# A nanobody against dihydroneopterin aldolase, change by change

The surface this nanobody covers is a charged stretch of helix, the loop that follows it, and part of a neighbouring helix. It belongs to the target, dihydroneopterin aldolase from Myxococcota. All structures and binding effects here are computed, and none is measured.

Target sequence: MVTEYTIRLHSIRFRTNMGASRSERSIPQEILVDVELTLPVAALPRRDLRRDAVDYGVIADLVVKEGLAEPYHLLETYAQRLVDRLLETTPALRVRVGATKLRVPTSHSVDRAVVELVASRD

Starting nanobody: QVQLQESGGGLVQPGGSLRLSCAASGRTSRSPAMSWFRQAPGKEREFVATAFPLGDFKFYADSVQGRFTVSRDNAKNTVYLQMNSLKPEDTAVYYCAIRRVRGGRPSYDYWGQGTQVTVSS

Structure prediction before any mutation:
Amino acid sequence: MVTEYTIRLHSIRFRTNMGASRSERSIPQEILVDVELTLPVAALPRRDLRRDAVDYGVIADLVVKEGLAEPYHLLETYAQRLVDRLLETTPALRVRVGATKLRVPTSHSVDRAVVELVASRD
Amino acid sequence: QVQLQESGGGLVQPGGSLRLSCAASGRTSRSPAMSWFRQAPGKEREFVATAFPLGDFKFYADSVQGRFTVSRDNAKNTVYLQMNSLKPEDTAVYYCAIRRVRGGRPSYDYWGQGTQVTVSS
């Protein structure tokens, strides 16, 4: 008996103008996004038909489109907006968004920065 | 800016059926979730149903479960409410709204003007 239904999209990659300063926002930054949707088990396709399943391409397009919609100052703001968009458009009971910035402008050696948010439907 | 237009209301006898439509025009998010609400005279507006654009998932209020069916045409940004086995208690102005989520919580920023449904002998 299936007890949990989760879709994960890993490392959705795109470039966008993001950053706290105006100079950072003038140069596109490479962003990686991980998305996890926990769906109602009842939403599992009952037939082997594409139209019965959640379209992964539409989810990935939403992730990229939200990232390109405005020049976010903070990765946290982008991640919060993306959580809201996913909860608006999918039947997800829980959403996990991980947004990764591959270039970290600091005087120390930092490989990457990740912001992760988890939200559940009440 | 978004405009919502309901249609299909009218007078019907108990046990009858009506089909409401709500068309969204203007600038919307891609395939928004859309909800139906209703308001009877002297009462607060109450939730009826939501149609989500992905996963073909739907929610219904307990009072209409099994009698009402919500559906959508994503290409037309239109949602429908098929109302069967209508009762006098279903008499209300029916509104559609775009369901948004802000800070993880539902928010309804855009509403239609409403369409009257009257169930009476």

Numbering runs sequentially along each chain, without an antibody scheme. Initially, the binder's CDR3 lies along target Asp84 to Glu88, CDR2 covers target Val58 and Thr89 to Pro91, and CDR1 reaches target Asp61. Each step alters the parent, meaning the best design so far, and every change names a binder position.

## The CDR3 tip and the CDR2 patch

The first step concerns binder Arg102, which only grazes target Asp84. Consider p.Arg102Glu, which tends to leave predicted binding alone. Glutamate grazes the same residue. Indifference to a charge reversal suggests that this side chain mostly faces solvent. The parent stays.

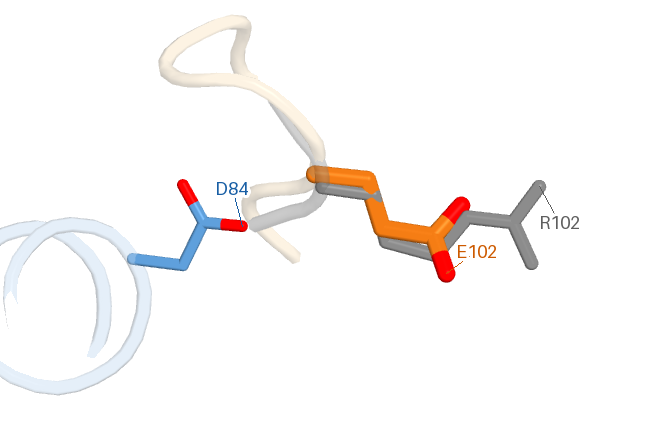
The p.Arg102Glu change beside target Asp84, with the old side chain gray, the new one orange and target residues blue. Dashes in these pictures mark polar contacts in a single prediction; the text goes by what most predictions agree on, which may be fewer bonds.

Next, p.Phe52Met and p.Phe57Ile together replace rings resting on target Thr90 and Pro91, respectively. This variant's predicted affinity probably stays level with the parent's. Met52 touches target Thr89 and Thr90, while Ile57 reaches target Ala42, Ala43 and Pro91. Other hydrophobic groups can apparently serve here, although a gain at one position could mask a loss at the other. Neither is kept.

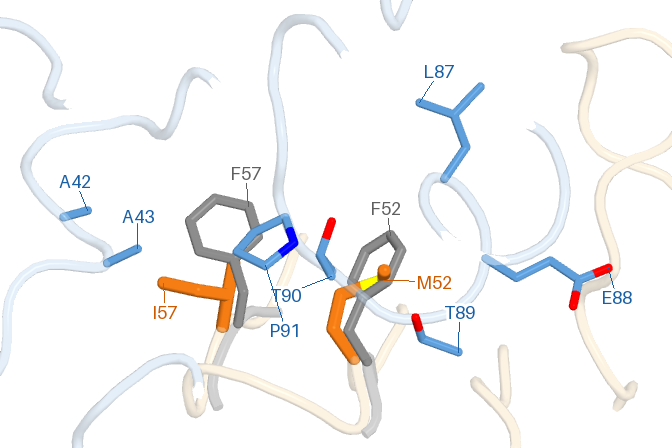
The p.Phe52Met and p.Phe57Ile changes near target Ala42, Ala43 and Thr89 to Pro91.

The change p.Leu54Ile alters a residue that lies against target Val58, Thr89 and Thr90, with a backbone-to-backbone hydrogen bond to Thr89. From what the model says, it likely enhances binding. Isoleucine keeps all of this and adds target Ile59. Moving the branch closer to the backbone seems to fit this hydrophobic recess better at the same volume. Ile54 enters the parent.

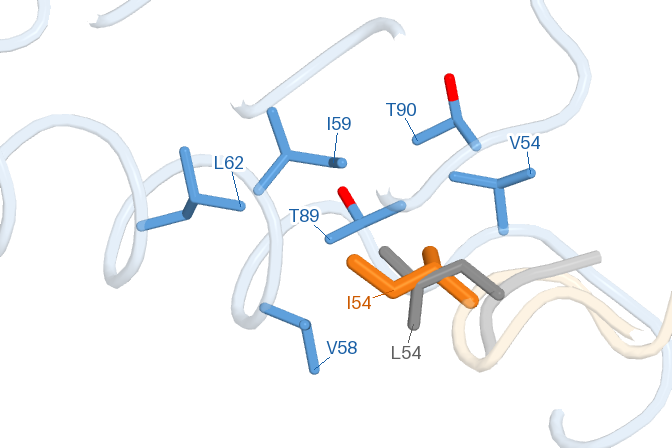
The p.Leu54Ile change among target Val58, Ile59, Thr89 and Thr90.

## Around the end of the target helix

Binder Arg99 hydrogen-bonds to the backbone of target Leu87. Consider p.Arg99Leu, which tends to improve modelled binding. Leucine only brushes target Leu87, Glu88 and Arg121. However, binder Pro32 now meets target Glu88 and binder Ala33 forms a backbone-to-backbone hydrogen bond with it, while binder Arg100 stops packing there. Removing a long, charged side chain may let CDR1 settle closer. Leu99 is carried forward.

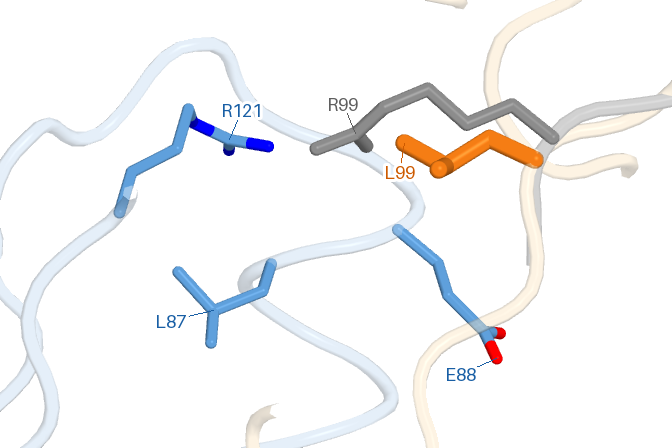
The p.Arg99Leu change near target Leu87, Glu88 and Arg121.

In this parent, binder Phe52 spans target Thr89, Thr90, Pro91 and Arg121, and the next step is p.Phe52Leu. The variant's predicted affinity probably sinks below the parent's. Leucine retains only Thr90 and Pro91. Binder Ile54 gains target Val54, but target Glu88 loses its contacts with binder Pro32 and Ala33 and its salt bridge to binder Arg100. Leucine may lack the reach of a ring or of the longer methionine seen earlier. Phe52 stays.

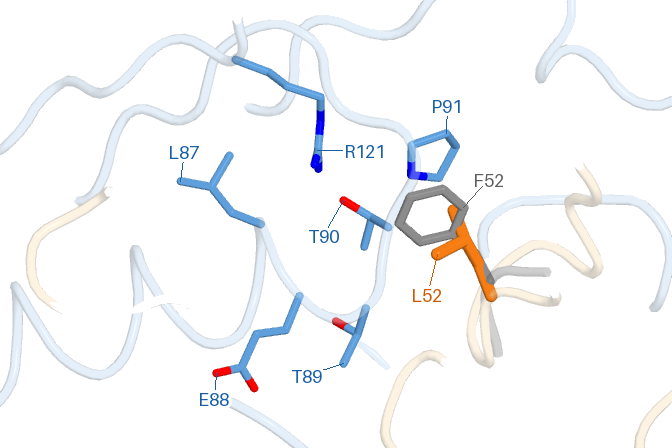
The p.Phe52Leu change beside target Thr89, Thr90, Pro91 and Arg121.

With p.Gly104Asp, a side chain appears where the binder has a backbone hydrogen bond to target Asp84. From what the model says, this likely has no real effect on binding. The bond survives, presumably because it needs no particular side chain. Elsewhere, binder Phe52 gains target Glu88, and binder Arg30 loses its salt bridge to target Asp61. The parent is unchanged.

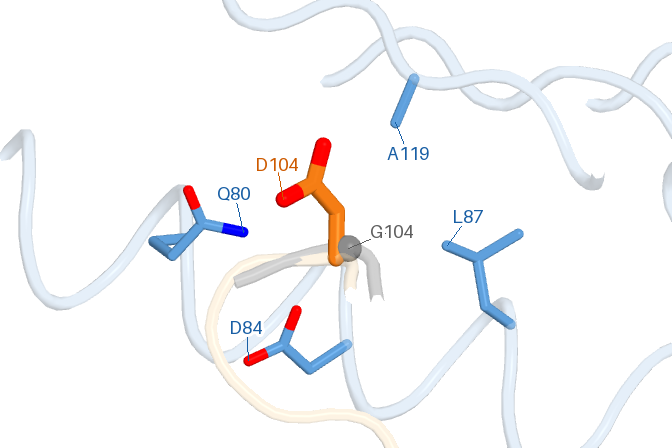
The p.Gly104Asp change near target Gln80, Asp84 and Leu87.

Back at binder Arg102, with its glancing contact to target Asp84, consider p.Arg102Phe, which tends to leave computed binding where it is. The ring finds no new partner, again suggesting an exposed position. Binder Arg30 shifts from target Asp61 and Lys65 toward Arg85, and binder Pro32 leaves target Glu88. The change is set aside.

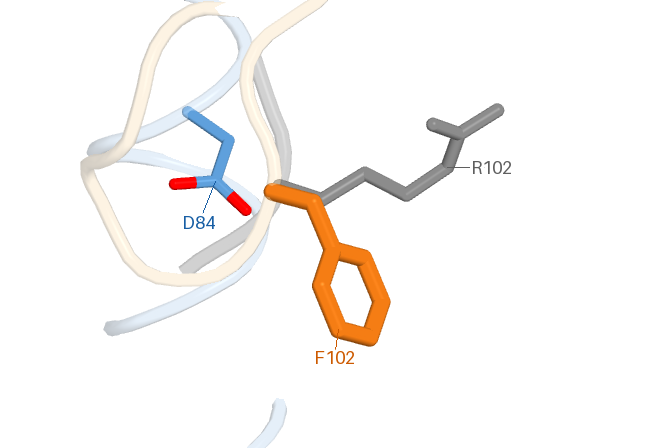
The p.Arg102Phe change beside target Asp84.

## CDR1 and the hydrophobic recess

This step combines p.Pro32Lys and p.Ile54Ser. Binder Pro32 rests on target Glu88, and binder Ile54 nestles among target Val58, Ile59, Thr89 and Thr90. The variant's affinity is expected to fall below the parent's. Lys32 makes a salt bridge with Glu88 but sits near the like charge of target Arg85. Ser54 hardly reaches Thr89 and loses the backbone bond, while binder Arg30 again leaves target Asp61. Emptying the recess is a plausible cause, but the two changes cannot be separated. Both are dropped.

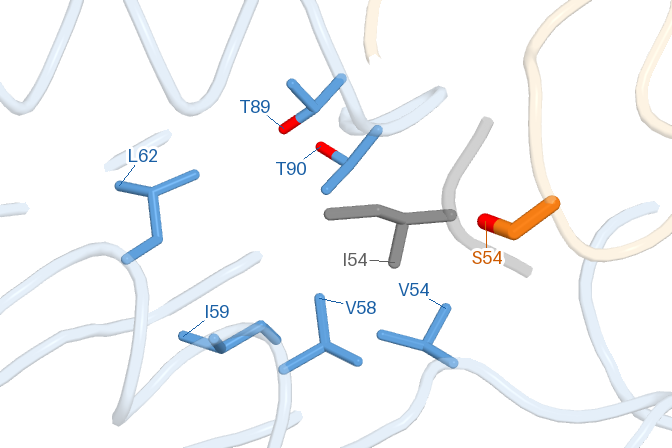
The p.Ile54Ser change among target Val58, Ile59, Thr89 and Thr90.

The change p.Ile54Phe puts a larger side chain in the same recess, where isoleucine also has its backbone bond to target Thr89. From what the model says, it likely diminishes binding. Phenylalanine merely skims target Thr89 and Thr90, losing the bond and the contacts with Val58 and Ile59. Binder Pro32 also comes off target Glu88. The ring seems too bulky to enter, so hydrophobicity alone is probably not enough. Ile54 remains.

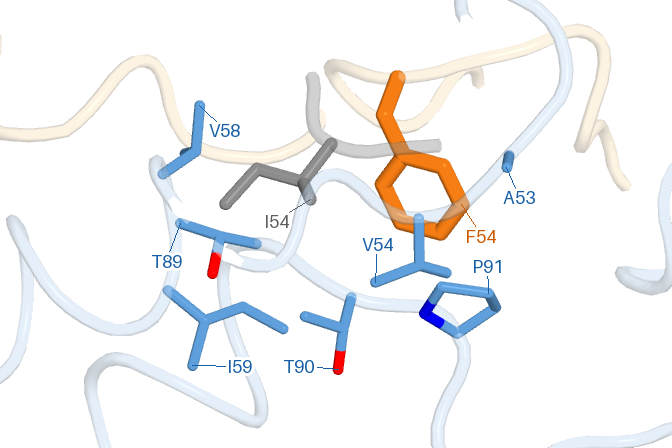
The p.Ile54Phe change near target Val58, Ile59, Thr89 and Thr90.

## The charged face of the target helix

Binder Gly103 has a backbone hydrogen bond to target Asp84. Consider p.Gly103Ser, which tends to leave predicted binding alone. Serine preserves the bond and adds nothing, suggesting that the main chain does the work. The parent stands.

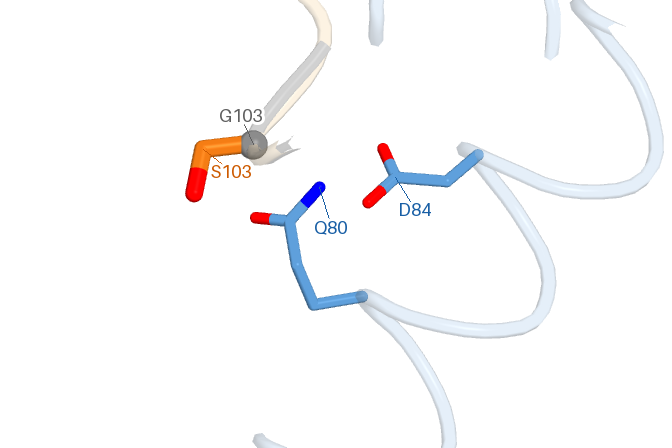
The p.Gly103Ser change near target Gln80 and Asp84.

Next come p.Arg30Leu and p.Arg100Thr together. Binder Arg30 forms a salt bridge with target Asp61 and touches Leu62, but lies near Lys65. Binder Arg100 similarly pairs with target Glu88 while lying near Arg85. The variant's predicted affinity probably rises above the parent's. Leu30 has a backbone hydrogen bond to target Arg85, Thr100 just brushes Glu88, and binder Phe52 gains contact with Glu88. Relief from nearby positive charges may outweigh the lost salt bridges, though neither change can be credited alone. Both enter the parent.

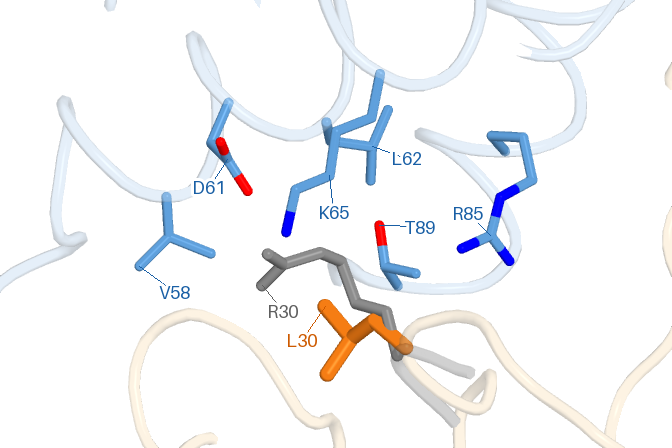
The p.Arg30Leu change among target Asp61, Leu62, Lys65 and Arg85.

The change p.Gly103Tyr returns to the glycine whose backbone bonds to target Asp84. From what the model says, it likely makes little difference to binding. The bond persists and the ring leans on target Gln80, a contact perhaps too exposed to contribute much. Gly103 is retained.

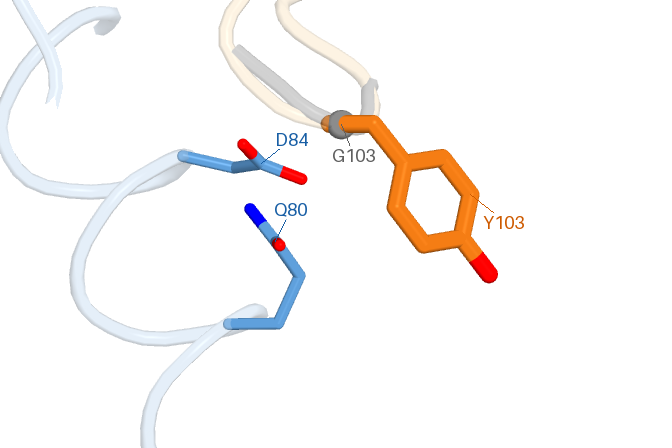
The p.Gly103Tyr change near target Gln80 and Asp84.

Binder Pro32 still rests on target Glu88. Consider p.Pro32Gly, which tends to leave modelled binding about the same. Glycine comes only loosely near target Arg85, Glu88 and Thr89, so the proline's packing and rigidity seem dispensable. The parent does not change.

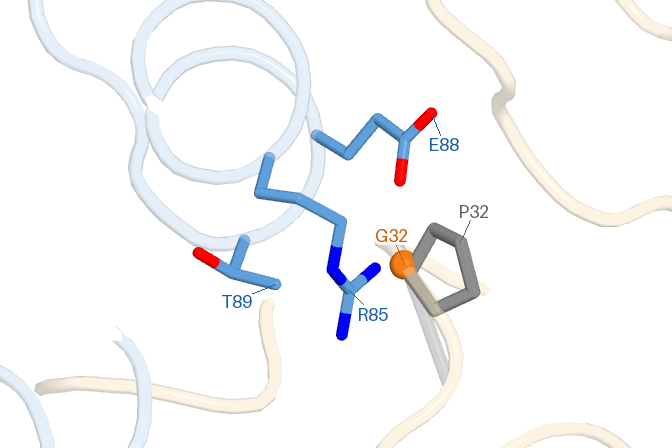
The p.Pro32Gly change near target Arg85, Glu88 and Thr89.

The pair p.Pro32Ser and p.Thr100Ser replaces that same proline and the threonine that lightly touches target Glu88. This variant's computed affinity probably stays level with the parent's. Ser32 hydrogen-bonds to target Arg85, and Ser100 remains marginal. Binder Phe52 picks up target Arg121, while binder Phe57 trades target Val54 for Ala42. An exposed hydrogen bond may gain little over one to water. Neither change is kept.

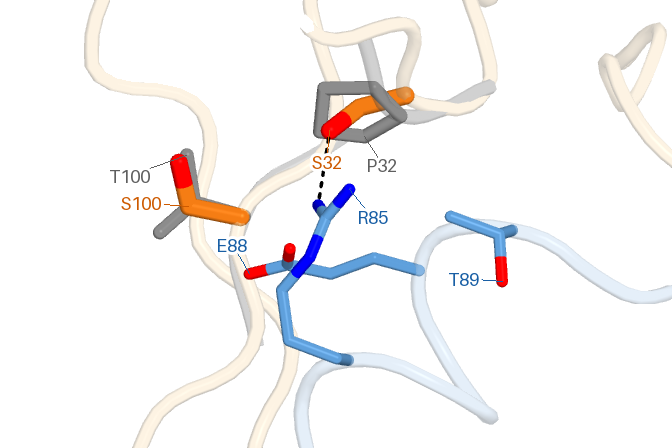
The p.Pro32Ser and p.Thr100Ser changes near target Arg85, Glu88 and Thr89.

Another change to binder Arg102, still only grazing target Asp84, is p.Arg102Pro. From what the model says, it likely weakens binding. The local contact is as faint as before, but binder Phe52 and Leu99 both lose their packing against target Glu88. Since glutamate and phenylalanine are tolerated, proline's constraint on the backbone is the likelier cause, perhaps by reshaping CDR3. Arg102 stays.

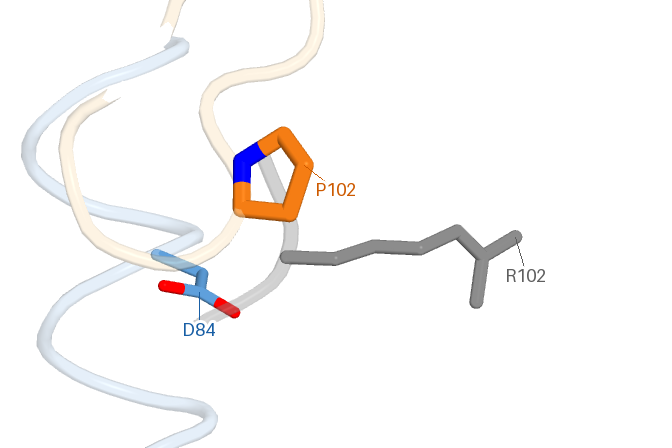
The p.Arg102Pro change beside target Asp84.

## The whole interface

The best design carries p.Arg30Leu, p.Leu54Ile, p.Arg99Leu and p.Arg100Thr. It is predicted to bind far better than the starting nanobody, with moderate confidence in the modelled interface.

Final nanobody: QVQLQESGGGLVQPGGSLRLSCAASGRTSLSPAMSWFRQAPGKEREFVATAFPIGDFKFYADSVQGRFTVSRDNAKNTVYLQMNSLKPEDTAVYYCAILTVRGGRPSYDYWGQGTQVTVSS

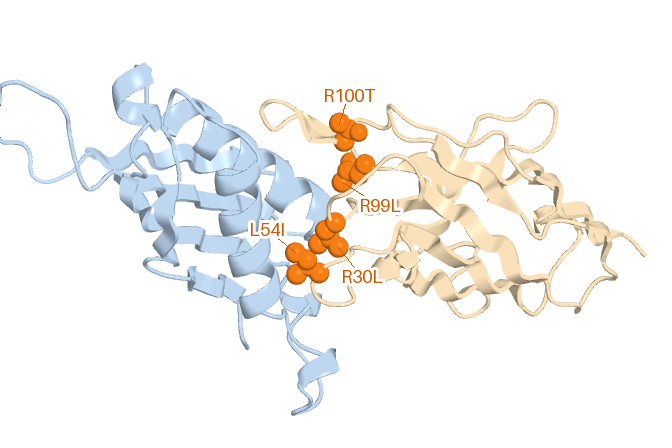
The whole final complex, with the target pale blue, the binder pale orange and side chains that differ from the start as orange spheres.

## What this target wants

The predictions favor a compact, branched hydrophobic residue at binder position 54, filling the recess at target Val58 and Ile59 while its backbone bonds to Thr89. Isoleucine does best among those tried. Beside it, they favor hydrophobic cover over target Thr89 to Pro91, supplied by binder Phe52, Pro53, Phe57 and Phe59, with enough reach at 52.

Along the helix, the modelled interface leans on the binder's backbone: Leu30 bonds to target Arg85, Ala33 and Val101 to Glu88, and Gly103 and Gly104 to Asp84. Binder Val101 also packs against target Asp84, Leu87 and Glu88, though it is never varied. Uncharged side chains are favored over arginine at binder position 99, and at 30 and 100 as a pair. Binder positions 32 and 102 to 104 accept several substitutions without predicted gain.

The predictions argue against leucine at binder position 52, phenylalanine at 54, proline at 102 and, less certainly, serine at 54. They also suggest caution with salt bridges that bring a positive binder side chain close to target Lys65 or Arg85.